# Redesigning a minibinder for a coproporphyrinogen III oxidase

The target was oxygen-independent coproporphyrinogen III oxidase from Gammaproteobacteria.

Target sequence: MLRGLRLSADDALRAELIQQLMCQGRADVAALAQRHAIDFATYFHDELQALAPLCADGLADYRDGTIQATARGRPLLRLIAMCFDRYLRQPAQPAPYSRAI

Starting binder: HRKKWILLVFIFDKKGEILAYFRINIYYEDEEDIEKVIDFIRENLEDYADDLADDVDDILDSIRDFLRENLDEDDGDYKLNHGDGMVAFLFRV

The two are predicted to dock like this:
């Protein structure tokens, strides 16, 4: 029963993060890391490196256990959120359909 | 060559928690490509119909209309809300 397609632990974690960023413009990543029993900075090391230029450009902030878009970053939430999508971060997965499930 | 889109779909259960997350690459050419996406999502939600916050057929109809309205555009970022049951995002790559 994948149930098919029940989210893996990694998929569930990324889905929560991306949903918060896309819908709310912010994510409480300290709380998310606690719920999923991960060290956020270690788990998402590569993704945070992808986020760093957006923070440097004043589009997002990563501080105090929160990632959020700034006023300038709000029109560009997809760029911030997609830093955490596995398939955009791993372009070597070519298929007619790609899915996070 | 085909336009490449990403569709994100977040499906919620009756408690408001994420039940399913879809990230779909759409290489769009015609209506058949839309129906393939709808069929894929249906196949992956039907076993969970009782847990969904909204009716599965209504969710799928909303996604179909959303794709029909927006996949012919040259570019854009589009958002769909379907009650408390689903949120979707469609954007070009």
């Amino acid at each position: 029963m994948l149930r098919g397609l029940r989210l893996s632990a990694d998929d569930a974690l990324r889905a929560e993060l991306i949903q918060q960023l896309m819908c709310q413009g912010r994510a409480d990543v300290a709380a998310l890391a606690q719920r999923h029993a991960i060290d956020f900075a270690t788990y998402f090391h590569d993704e945070l490196q992808a986020l760093a230029p957006l923070c440097a450009d004043g589009l997002a902030d990563y501080r105090d256990g929160t990632i959020q878009a700034t006023a300038r970053g709000r029109p560009l939430l997809r760029l911030i959120a997609m830093c955490f999508d596995r398939y955009l971060r791993q372009p070597a997965q070519p298929a007619p359909y790609s899915r996070a499930i | 060559h085909r336009k490449k889109w990403i569709l994100l779909v977040f499906i919620f259960d009756k408690k408001g928690e994420i039940l399913a997350y879809f990230r779909i690459n759409i290489y769009y050419e015609d209506e058949e490509d839309i129906e393939k996406v709808i069929d894929f999502i249906r196949e992956n939600l039907e076993d969970y119909a009782d847990d969904l916050a909204d009716d599965v057929d209504d969710i799928l109809d909303s996604i179909r209309d959303f794709l029909r309205e927006n996949l012919d555009e040259d570019d854009g970022d589009y958002k769909l809300n379907h009650g408390d049951g689903m949120v979707a995002f469609l954007f070009r790559v």

All structures and binding effects described here were predicted by computation, and none was measured.

## The binder's sheet and first helix

The first design carried Y21E, in strand 2. The binder's Y21 lay against target L7 and A15 and hydrogen-bonded to target D85. Predicted binding was far weaker than for the starting binder, which remained the current lead. The variant could not be placed reliably on the target. Glutamate probably sacrificed the ring's packing while bringing a negative charge close to D85.

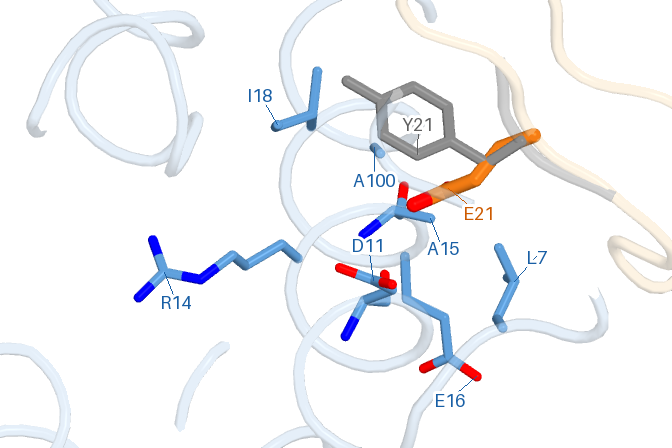
Y21E laid onto the earlier pose, with the old side chain gray, the new one orange, and target residues including L7, A15 and I18 blue. In every panel, a dashed line is a polar contact in that particular model; some don't hold up in repeat predictions, and the text doesn't count them.

In helix 1, Y48F removed the hydroxyl from a tyrosine that touched target R3 and R6 and hydrogen-bonded to the backbone of G4. Predicted affinity was essentially unchanged, and the substitution was not kept. The phenylalanine rested on target L5, suggesting that ring packing could serve here without the hydrogen bond.

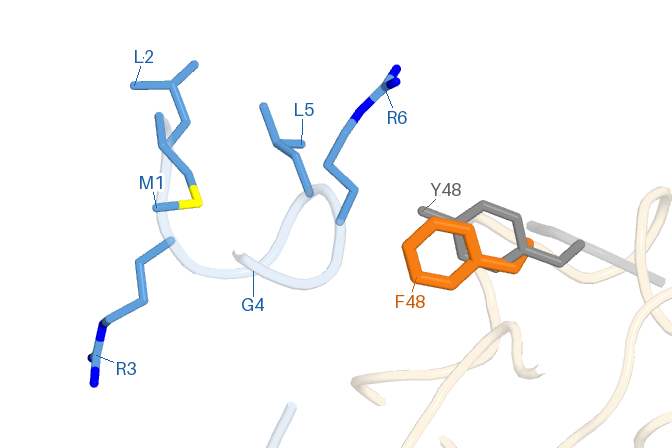
Y48F beside target R3, G4, L5 and R6.

The next design combined F10S/D77F/R92G. Binder F10 contacted target A15, I18 and Q19, while binder D77 formed a salt bridge with target R78, which binder R92 only grazed. This was a much poorer predicted binder, with no dependable bound arrangement. Losing either the aromatic ring or the charge pair could have been costly, but their effects were not separated.

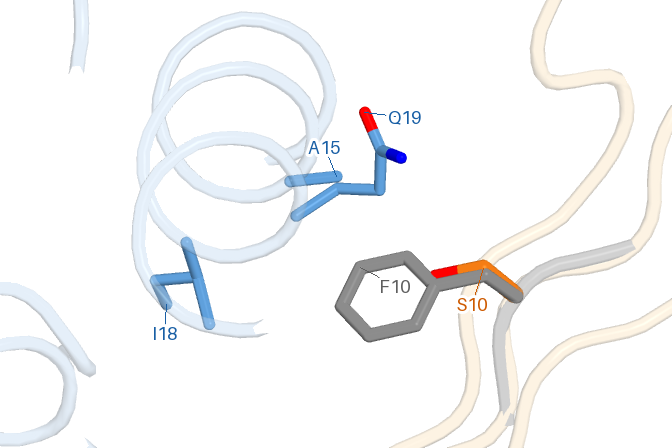
F10S overlaid on the earlier pose, near target A15, I18 and Q19.

I6A/I18E/D33S altered two isoleucines: binder I6 touched target L88, and binder I18, in a loop, touched target A15 and Q19. D33 had no consistent partner. Predicted affinity was far lower, and the binder's position became uncertain. Shrinking one hydrophobic side chain and charging another plausibly removed useful packing.

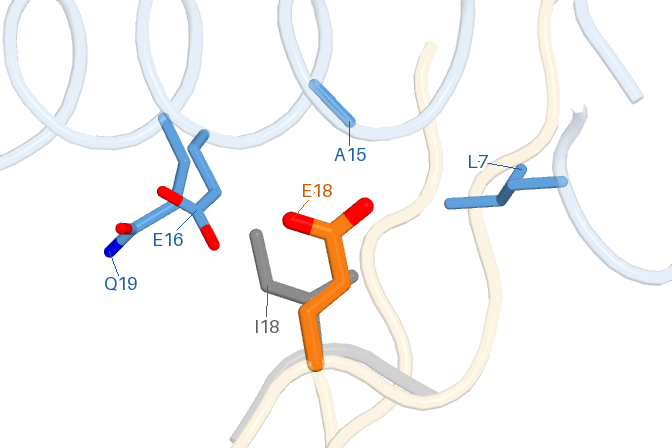
I18E superimposed on the earlier pose, with target L7, A15, E16 and Q19.

F12R/R23Q/V37P followed. Binder F12 leaned on target Q19, and binder R23 formed a salt bridge with target D85 while touching Y87 and L88. V37 made no lasting target contact. The design was predicted to bind more weakly, and no trustworthy complex emerged. The lost salt bridge may have mattered, as may the proline, which tends to disrupt helices.

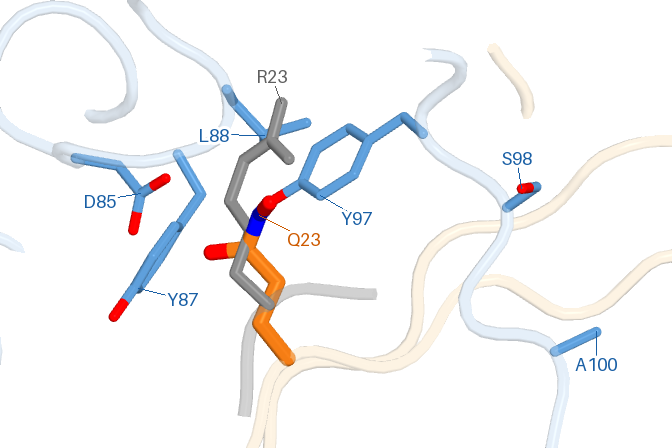
R23Q near target D85, Y87 and L88.

V37K/F89W paired a lysine at that helix position with a larger ring in strand 4, where F89 sat against target M22 and C23. Predicted binding was much weaker, with no clear placement. Tryptophan may have been too bulky for the site, or lysine may have disturbed the binder's own packing.

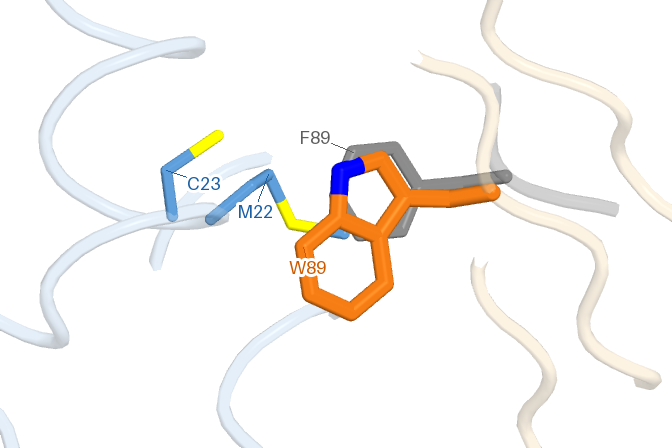
F89W beside target M22 and C23.

In strand 2, F22L/R23S replaced a phenylalanine with no regular target contact and the arginine paired with target D85. The result was a far poorer predicted binder, so the starting sequence was still the current lead. Without a reliable complex, the contacts could not show which substitution was responsible.

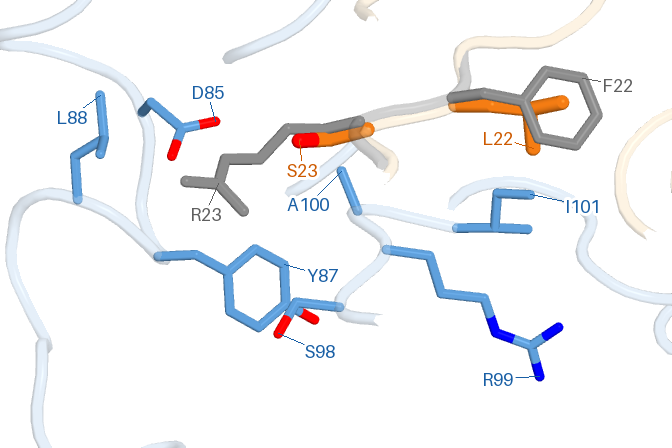
F22L/R23S laid onto the earlier pose, with target residues including D85, Y87 and L88.

## Against the target helix around A15

I18P changed only the binder loop residue that touched target A15 and Q19. Predicted affinity was far lower, and the binding geometry was left unresolved. Proline restricts the backbone and lacks isoleucine's reach, so it may have both reshaped the loop and reduced its packing.

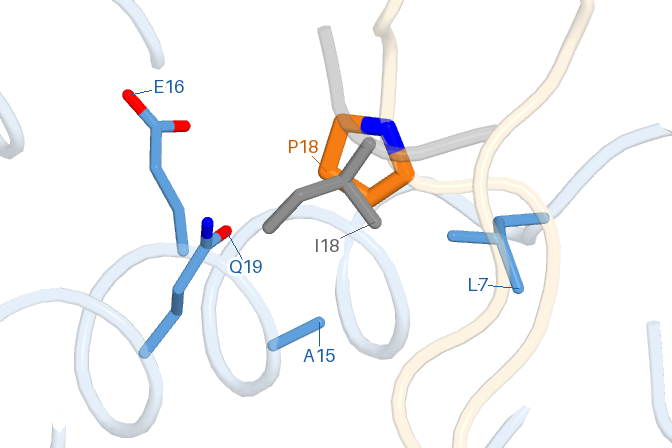
I18P near target L7, A15, E16 and Q19.

F10W enlarged the strand 1 ring that lay on target A15, I18 and Q19. This design was predicted to bind more tightly and became the current lead. W10 hydrogen-bonded to the backbone of target A15 and contacted I18, Q19 and now M22. The binder shifted, losing its I18 contact with target Q19 and its Y21 hydrogen bond to target D85. Tryptophan's broader surface and ring NH, a donor that phenylalanine lacks, apparently outweighed those losses.

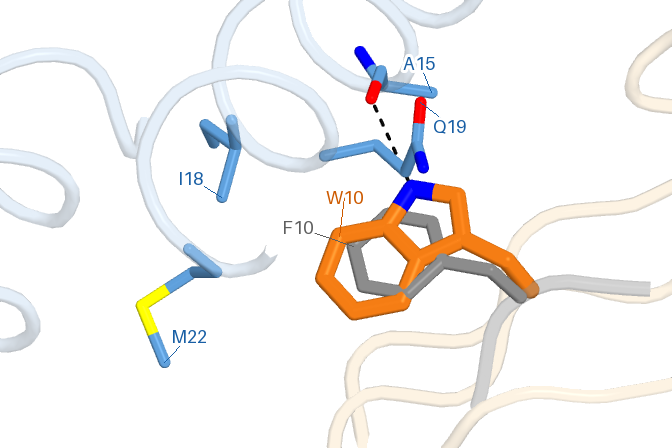
F10W among target A15, I18, Q19 and M22.

## Along the target's C-terminal loop

I24L/Y27E/D33Y came next. In the current lead, Y27 touched target P94, while I24 and D33 had no stable partners. Predicted binding was stronger, and all three substitutions were carried forward. The binder moved again, with Y33 hydrogen-bonding to the backbone of target P96. L24 brushed target Y97 through A100, and E27 made no persistent contact. Tyrosine's longer reach may have helped, though its contribution was not isolated.

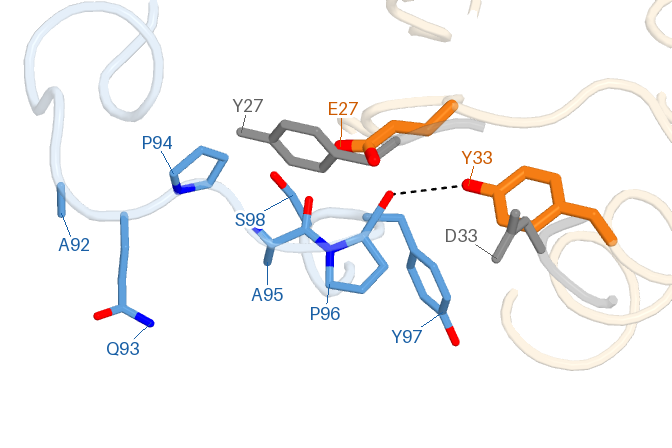
Y27E/D33Y along the target segment from A92 to S98.

R23S/N44D replaced the arginine that touched target Y87 and paired with D85, along with a helix asparagine that skimmed target L2, R3 and L5. Predicted affinity was higher, making this the current lead. In a shifted pose, S23 hydrogen-bonded to target D85, touched L88 and made a backbone-to-backbone hydrogen bond with R89. Binder D44 formed a salt bridge with that same arginine. Binder Y21 regained its bond to D85, and binder L24 and N25 settled against target R89 and L88, respectively, although binder F40 lost target Y97.

The small serine may have let the target loop approach strand 2 while aspartate held R89. R23S had also appeared in a far poorer predicted binder, so its value probably depended on the accompanying residues.

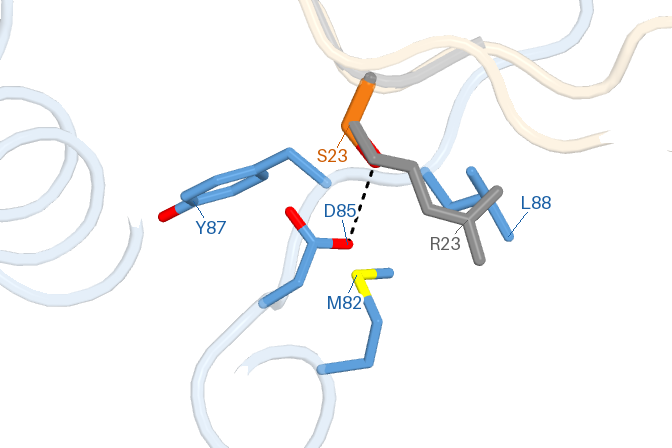
R23S near target M82, D85, Y87 and L88, with the old binder laid onto the new pose.

## Strands 1 and 2 and their connecting loop

F12R/F22I exchanged two phenylalanines, F12 resting on target Q19 and F22 just reaching target R89. Predicted binding stayed about level, and neither substitution was kept. R12 hydrogen-bonded to Q19, while I22 remained marginal. Binder Y21 added packing against target D85, and contact with target M22 passed from binder L8 to F91. These trades seemed to balance out.

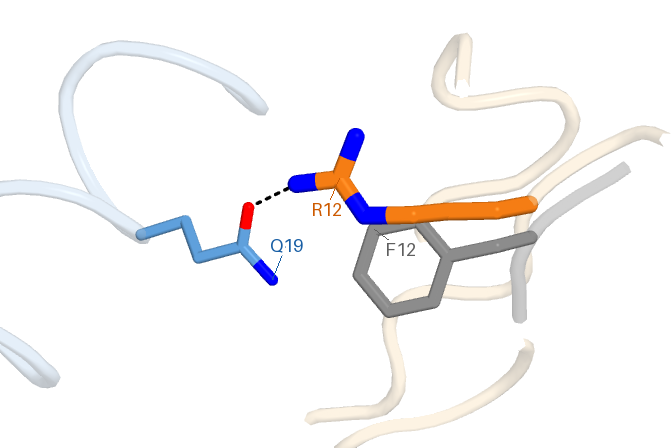
F12R beside target Q19.

Y21K put lysine in place of the tyrosine that now touched target A15 and I18 and hydrogen-bonded to D85. The design was predicted to bind far more weakly and had no convincing placement. Lysine might have been expected to suit D85, but both charges had now fared badly here, suggesting that the site favored tyrosine's uncharged ring.

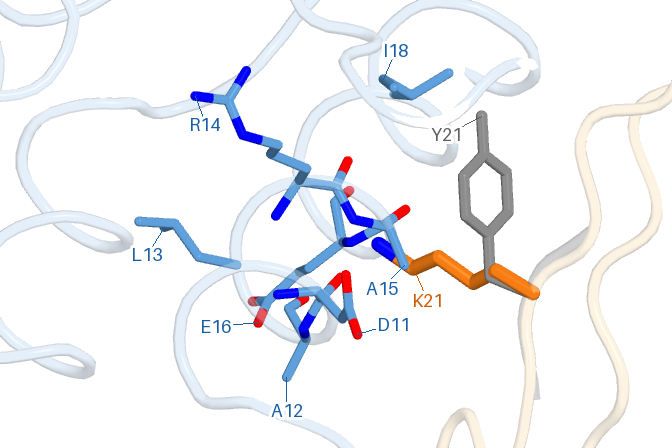
Y21K overlaid on the earlier pose, with target residues including R14, A15 and I18.

In N25F/D51I, the original N25 touched target L88 and shared a backbone hydrogen bond with R89, whereas D51 had no settled contact. Predicted affinity was lower, so the current lead stood. F25 kept both interactions and added target Q90. Binder Y48 gained a hydrogen bond to the backbone of target G4 but left R6, and the salt bridge from binder D44 to target R89 disappeared. That loss may have outweighed the added packing.

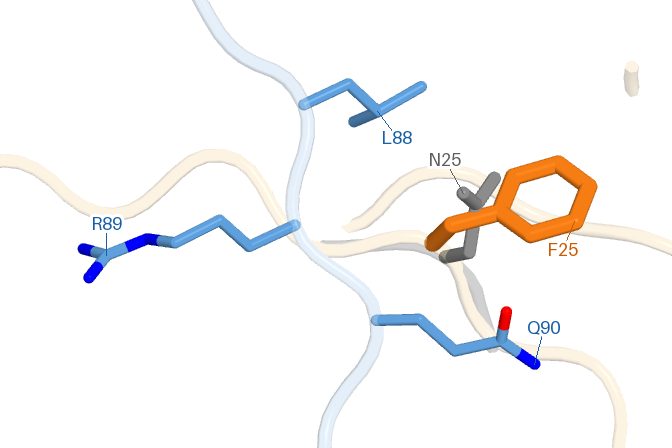
N25F next to target L88, R89 and Q90.

F12R/I18L changed the ring on target Q19 together with the loop isoleucine, which now lay against target A15 and E16. This was a better predicted binder and became the current lead. R12 formed a salt bridge with E16 and a hydrogen bond with Q19, while L18 reached target L7. Target M22 again exchanged binder L8 for F91. Because F12R/F22I had brought neither this salt bridge nor a gain, leucine may have made room for arginine to reach E16.

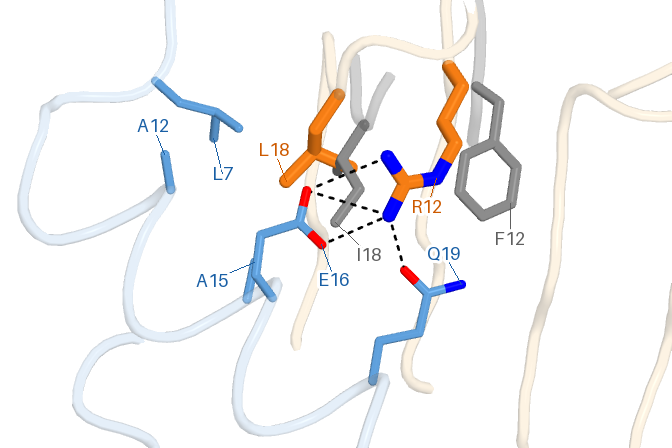
F12R/I18L with target L7, A12, A15, E16 and Q19.

L18F placed an aromatic ring where leucine touched target L7. Predicted binding was weaker, and leucine was retained. F18 lay against target A15, E16 and Q19 instead of L7, perhaps because the rigid ring could not fit leucine's spot.

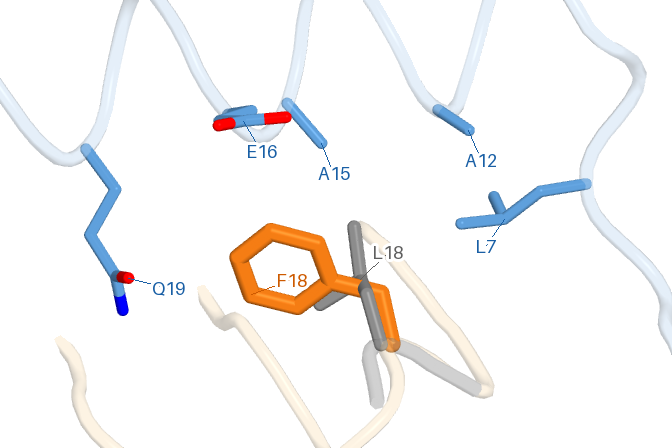
L18F near target L7, A15, E16 and Q19.

## The interface as a whole

The best design carried F10W/F12R/I18L/R23S/I24L/Y27E/D33Y/N44D. Its complex was modelled with confidence, and its predicted affinity was far higher than that of the starting binder.

Final binder: HRKKWILLVWIRDKKGELLAYFSLNIEYEDEEYIEKVIDFIREDLEDYADDLADDVDDILDSIRDFLRENLDEDDGDYKLNHGDGMVAFLFRV

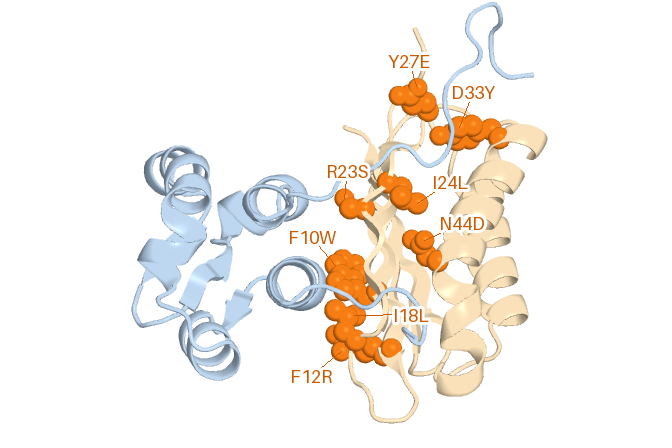
The final complex, with the target pale blue, the binder pale orange and side chains that differ from the start as orange spheres.

Around the target's A15 helix, the predictions favored aromatic residues that also donate hydrogen bonds, namely binder W10 and Y21. Beside them, they favored R12 and L18 as a pair, supplying a positive charge for target E16 and an aliphatic contact for target L7. Along the target's C-terminal loop, they favored a small polar residue at binder position 23 together with an acid at 44, engaging target D85 and R89. Binder L24, E27 and Y33 were supported only as a group.

The favored design also retained hydrophobic I6, L8, F89 and F91 over the target surface formed by M22, C23, M82 and L88, plus acidic D77 opposite target R78. The predictions argued against a charge at binder position 21 and against proline or phenylalanine at 18. Less directly, since these changes came in combinations, they disfavored shrinking positions 6 or 10, enlarging 25 or 89, removing the acids at 51 or 77, and placing proline or lysine at 37.